Target, the HTH-type transcriptional repressor YtrA from Actinomycetota: MAELGDWVRVDPHAARPLFDQLRTQIIAGIRDGQLTPGTRLPTVRELAGQINLAVNTVARAYRELEAAGILETRGRFGTFVARSDPADSAMATAAHTYVSTAKALGVGKGQAMRYVEAAFG

Starting binder, an 88-residue minibinder: SAEKPAAYIINLFFAYEGDEAIRAVLNALRSIAKKDKRLAERTRQATISALEDFAEIRKRDGDLGLLAKEIAEHDVRKIKKVVKVLKS

The two are predicted to dock like this:
């Protein structure tokens, strides 16, 4: 999970709206390599707490980035930096679904990997 | 100075939609004016200037793609509406 609180800097006294400051810095972090494709972002609530912003401010920034295709929401699994390769995105989503099932059934990583090996035959 | 209260009002404006956003701005300016009429006037002017500057940025924002441009155009229309009220 990305640690946006370590490098995001917002100024509540600047003329530029806080949601836009946050949006701009997330875009810059992606461009500069601090956030790579497929990186999971904190939830809106987690990030709001990390950087001391209102929940709706963070939600708005995430909504705009998602609308632009820069962020991608994967249901209950969270919000991610969008991938450039659709096949890579599909495989990452399938892996998260599989791991979620394994955790729900108490299956550890080693056994989960053995199931995957068996499926390949 | 007017910069801090203008920044507060701008963030208040973007926290609401429609007529509520405009009412929030006007109520905040009225609250300042009860205490300091000169600060309220400077704050009103600083708020207008900052919103107009942000509207220009949103018009030129090429980073967001087509769908995000529609969101930006909504913001520009919203800003134009409140600026018209503030200048009247």

The site on YtrA includes a loop from Pro12 to Pro17, the hydrophobic Leu18, Phe19 and Ile27, the charged Asp20, Arg23, Arg60 and Glu64, and the small Ala67 and Ala68. The binder faces it with helices 1, 3 and 4 and the loop joining the last two.

However plausible, the structures and binding effects here are predictions, not measurements. Each round alters the template, the best design so far.

## Round 1

Binder Val85, in helix 4, has no steady target contact. What does Val85 to Ile do?

Predicted affinity rises, and the substitution joins the template. Ile85 makes no steady contact either, so the interface offers no explanation.

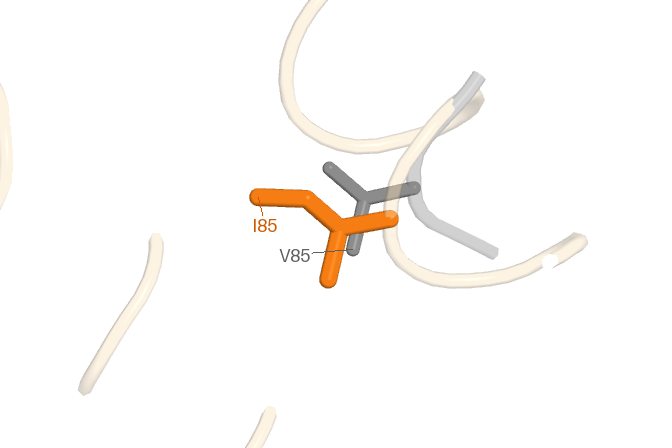
Val85 to Ile, with no target residue near enough to draw; close-ups show the old side chain in gray, the new in orange and target residues in blue. The close-ups each come from a single predicted structure, whose polar contacts are dashed; the text goes by what most predictions agree on, which may be fewer bonds.

## Round 2

Binder Glu56 (helix 3) and Val82 (helix 4) also lack steady contacts. How does Glu56 to Lys fare with Val82 to Ala?

The pair is predicted to strengthen binding greatly, and both are kept. Neither new residue engages the target, but binder Leu66 gains a backbone hydrogen bond to target Arg23, binder Ala68 meets target Ala67, and binder Lys78 no longer sits near the like-charged target Arg60. The benefit may be indirect, and neither substitution can be credited alone.

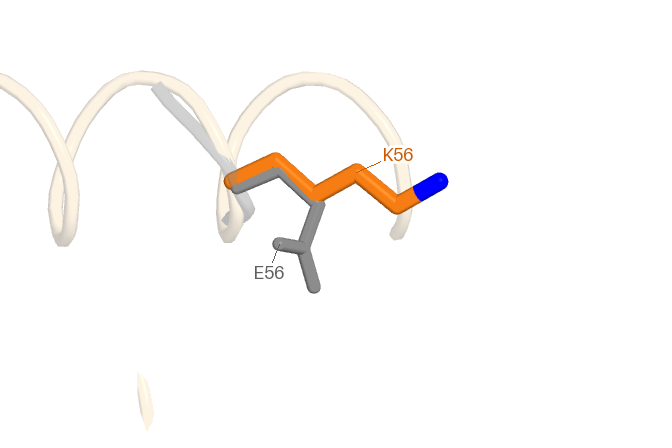
Glu56 to Lys, with the old binder laid onto the new pose and no target residue within drawing range.

## Round 3

Besides bonding to target Arg23, the binder's loop residue Leu66 rests against target Ile27. What follows from Leu66 to Ala?

Predicted affinity falls sharply. Ala66 loses both contacts, and neighboring loop contacts rearrange. A methyl group is probably too short to anchor the loop on Ile27.

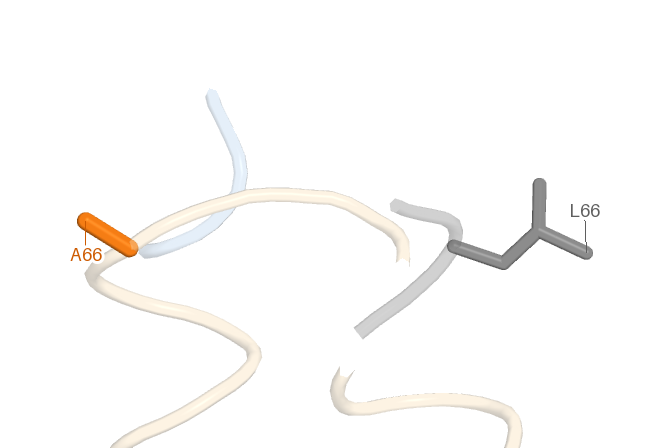
Leu66 to Ala, with the old binder laid onto the new pose and no target residue close enough to show.

## Round 4

Binder Ala7, in helix 1, touches target His13, while Leu66 meets target Arg23 and Ile27. What about Ala7 to Leu with Leu66 to Tyr?

This variant underperforms badly in silico, with no reliable placement on the target. Either larger side chain might crowd the interface.

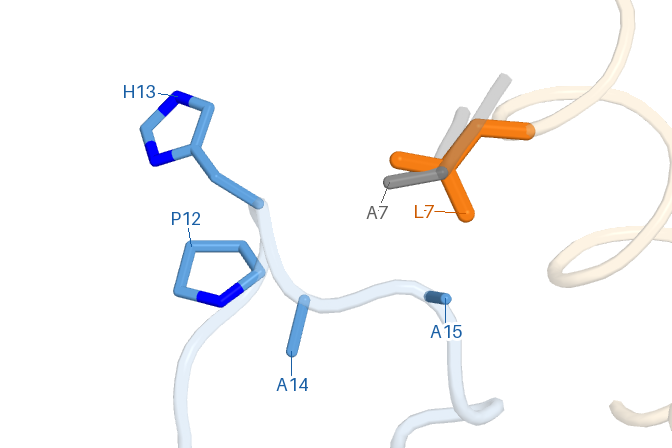
Ala7 to Leu, with target Pro12, His13, Ala14 and Ala15.

## Round 5

Binder Phe54, in helix 3, lies against target Pro17, Phe19 and Asp20. How does Phe54 to Tyr fare with Leu66 to Ala, at the contact with target Arg23 and Ile27?

Together they are predicted to weaken binding greatly. The binder shifts, Tyr54 hydrogen-bonds to Asp20 but leaves Phe19, and Ala66 loses its contacts. Since Ala66 alone is costly, tyrosine's own effect is unclear.

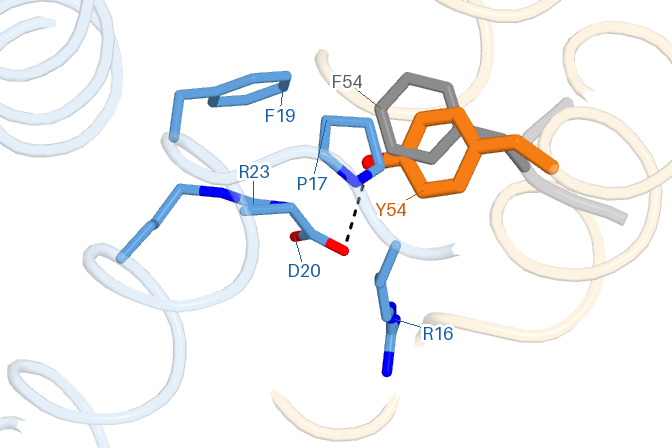
Phe54 to Tyr, with target Arg16, Pro17, Phe19, Asp20 and Arg23.

## Round 6

Binder Asn11, in helix 1, touches target Leu18 and hydrogen-bonds to its backbone. What does Asn11 to Val do?

Predicted affinity falls steeply, and no dependable binding arrangement emerges. Valine branches close to the backbone, which may suit this helical position poorly.

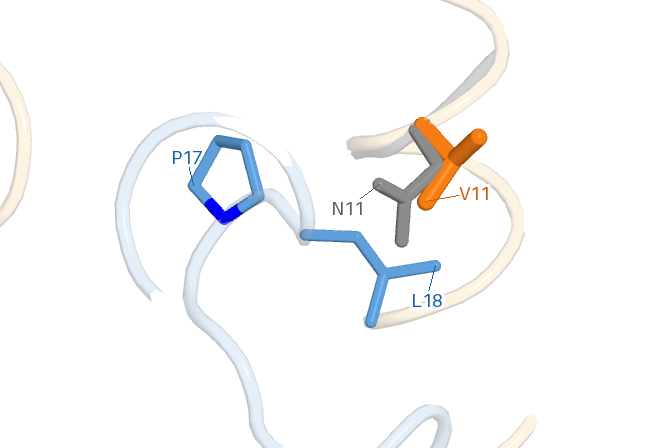
Asn11 to Val, laid onto the earlier design's pose, with target Pro17 and Leu18.

## Round 7

Binder Ile10 (helix 1) touches target Pro17, and binder Asp75 (helix 4) forms a salt bridge with target Arg60 near target Glu64. What comes of Ile10 to Arg with Asp75 to Glu?

The pair underperforms in silico. Glu75 keeps the salt bridge and Arg10 hydrogen-bonds to the backbone of target Ala14 and Ala15, but binder Asn11 leaves target Leu18. The new bonds may come at the expense of helix 1's fit.

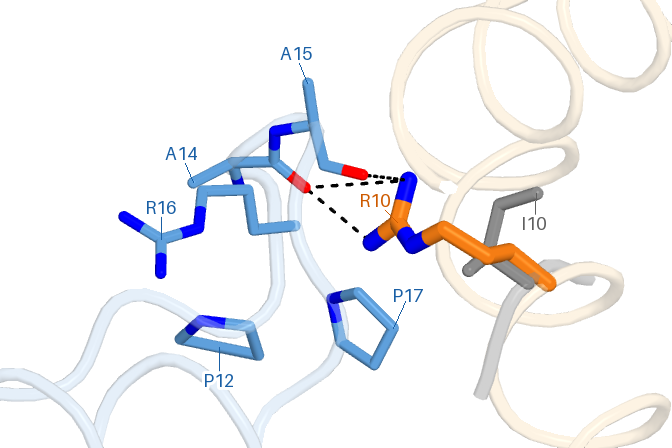
Ile10 to Arg, with target Pro12, Ala14, Ala15, Arg16 and Pro17.

## Round 8

Binder Ala50, in helix 3, touches target Ala15, and Leu66 meets target Arg23 and Ile27. What happens with Ala50 to Phe and Leu66 to Met?

Predicted affinity holds about level, and the template stays. Both new residues keep the old contacts. Methionine, flexible and similar in size, plausibly stands in for leucine.

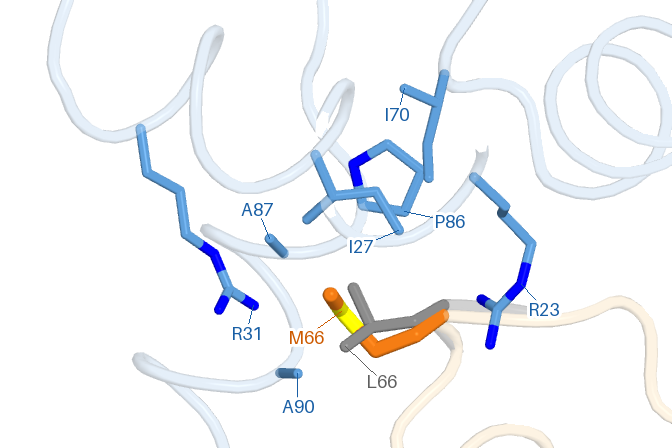
Leu66 to Met, with target residues including Arg23, Ile27 and Ile70.

## Round 9

Gly65, in the binder's loop, only grazes target Ala68. How does Gly65 to Met fare?

It is predicted to weaken binding severely, leaving the binder's position uncertain. The loop may need a backbone shape that glycine adopts most easily.

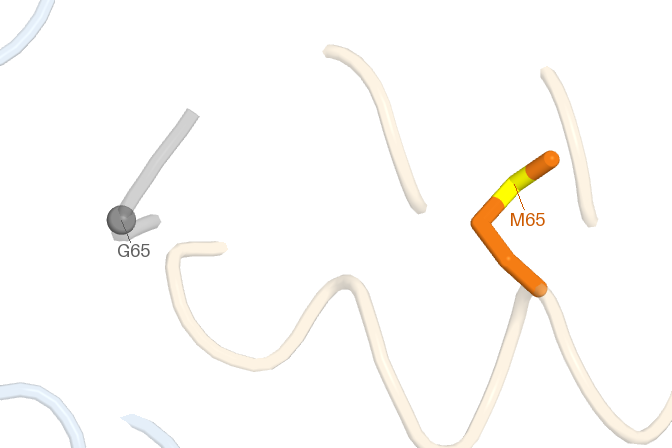
Gly65 to Met, laid onto the earlier design's pose, with no target residue near enough to draw.

## Round 10

Binder Ile10 touches target Pro17, and the binder's loop residue Leu67 leans on target Glu64. What about Ile10 to Tyr with Leu67 to Ile?

In silico, the variant underperforms by a wide margin. Tyr10 hydrogen-bonds to the backbone of target Ala15, but Ile67 only brushes the target, and binder Leu66 loses its bond to target Arg23. A loosened loop may outweigh the added bond.

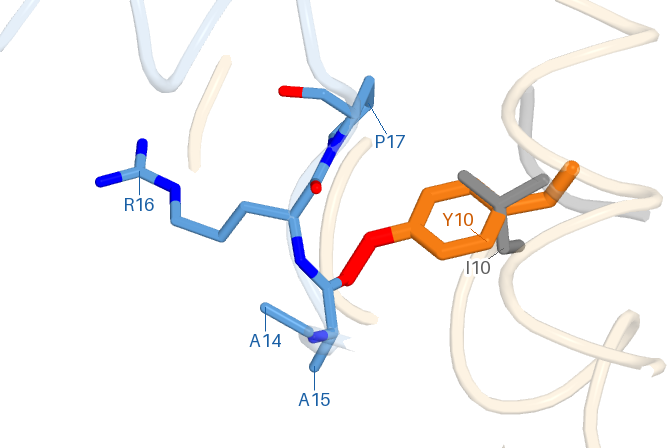
Ile10 to Tyr, with target Ala14, Ala15, Arg16 and Pro17.

## Round 11

In helix 3, binder Ala50 and Ile57 touch target Ala15 and Arg16, respectively. What do Ala50 to Met and Ile57 to Tyr do?

Predicted affinity falls far. Met50 still touches Ala15, and Tyr57 hydrogen-bonds to target Asp20 and Arg23, but the binder shifts and its Leu66 and Leu67 lose contacts. Tyrosine's bulk may displace the loop, though it is not tested alone.

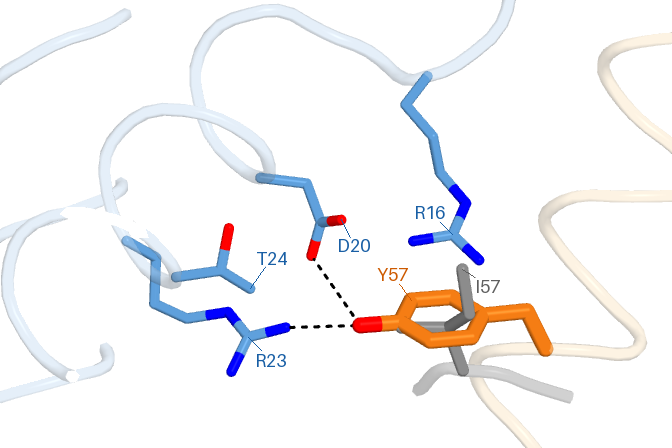
Ile57 to Tyr, with target Arg16, Asp20, Arg23 and Thr24.

## Round 12

Binder Glu3, in helix 1, just brushes target His13. What follows from Glu3 to Lys?

Predicted affinity barely moves, so Glu3 stays. Lys3 settles against His13, but this peripheral contact seems to add little.

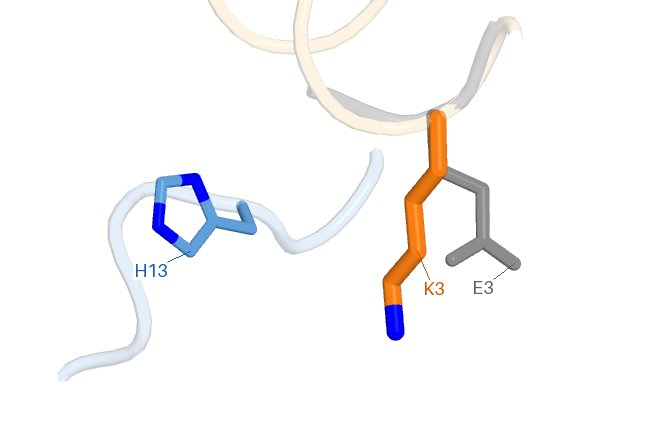
Glu3 to Lys, with target His13.

## Round 13

Binder Asn11 touches target Leu18 and bonds to its backbone. How does Asn11 to Met fare?

It performs about like the template in silico and is not adopted. Met11 has no steady target contact, so the hydrogen bond appears dispensable. Valine's trouble in round 6 more likely lies in its shape.

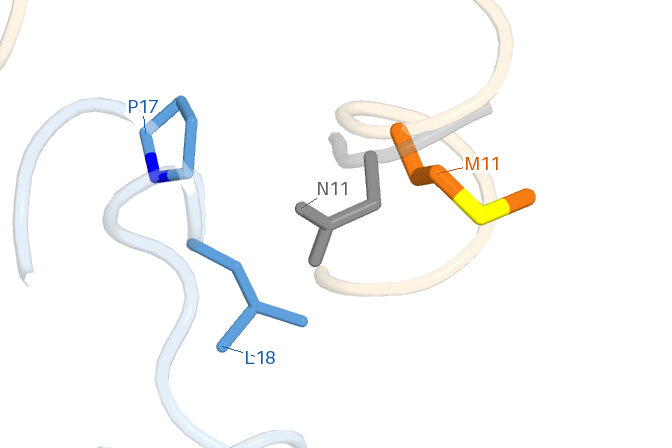
Asn11 to Met, with target Pro17 and Leu18.

## Round 14

Binder Gly65 scarcely reaches target Ala68. What does Gly65 to Lys do?

The substitution is predicted to weaken binding greatly, and no trustworthy placement results. Charged and hydrophobic replacements fare alike, suggesting that the loop needs glycine's flexibility or small size.

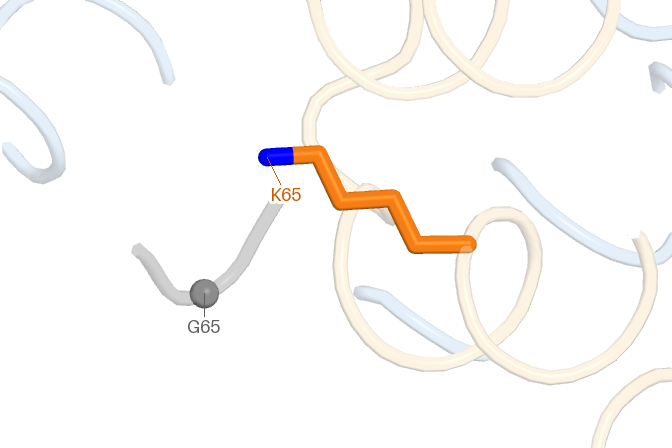
Gly65 to Lys, laid onto the earlier design's pose, with no target residue within drawing range.

## Round 15

Binder Ala7 touches target His13, and binder Asp61, in helix 3, forms a salt bridge with target Arg23. What comes of Ala7 to Ser with Asp61 to Lys?

Predicted affinity falls markedly. Ser7 hydrogen-bonds to the backbone of target His13 and Ala14, but Lys61 makes no steady contact, and binder Leu66 loses its bond to Arg23. Reversing the charge beside that arginine is the likelier cause.

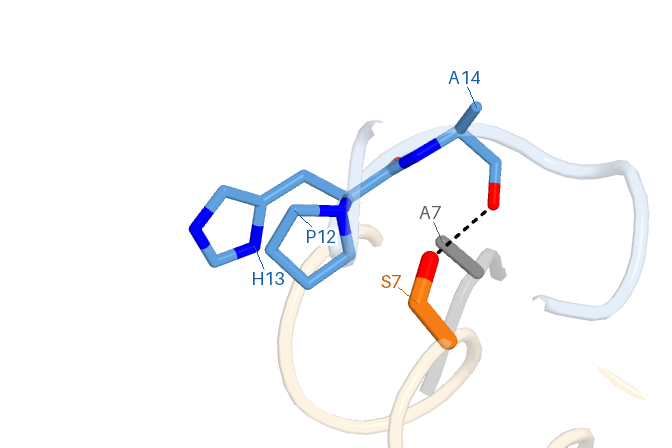
Ala7 to Ser, with target Pro12, His13 and Ala14.

## Round 16

Binder Phe14, in helix 1, lies against target Pro17 and Phe19. What happens with Phe14 to Leu?

It underperforms heavily in silico, without a well-defined position on the target. Leucine probably cannot replace the broad aromatic face against those two rings.

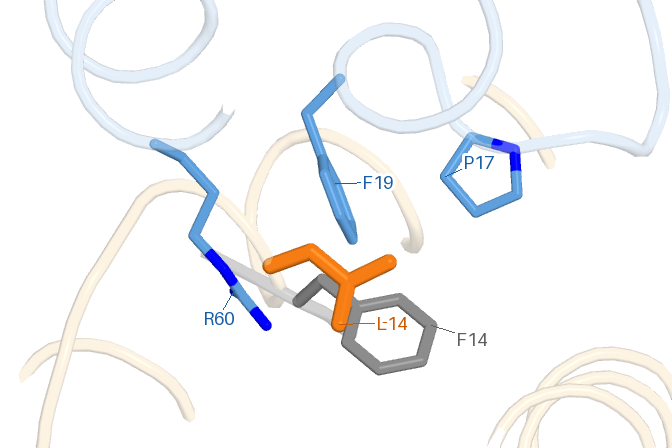
Phe14 to Leu, with target Pro17, Phe19 and Arg60.

## What the predictions favor

The best design comes from round 2. It carries Glu56 to Lys, Val82 to Ala and Val85 to Ile, and far outperforms the start in silico: SAEKPAAYIINLFFAYEGDEAIRAVLNALRSIAKKDKRLAERTRQATISALEDFAKIRKRDGDLGLLAKEIAEHDVRKIKKAVKILKS

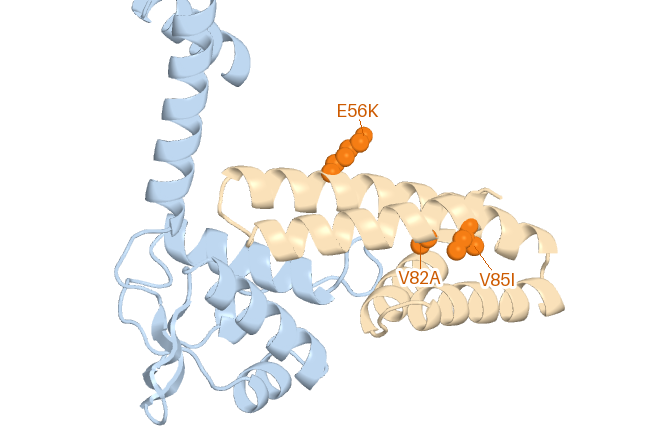
The final complex, with the target pale blue, the binder pale orange and side chains that differ from the start as orange spheres.

The predictions favor an aromatic binder Phe14 against target Pro17 and Phe19, a patch it shares with binder Phe54. In the binder's loop, they favor Gly65 followed by a medium-sized hydrophobic residue, leucine or perhaps methionine, reaching target Ile27. Binder Asp61 and Asp75 supply acidic partners for target Arg23 and Arg60, and binder Arg58 pairs with target Asp20 and Glu64, though none is tested alone.

Avoid shrinking binder residue 14 or 66, replacing Gly65, placing valine at 11 and, less certainly, putting a positive charge at 61. Extra hydrogen bonds bring no predicted gain in variants that disturb existing contacts, while substitutions away from the interface are worth exploring.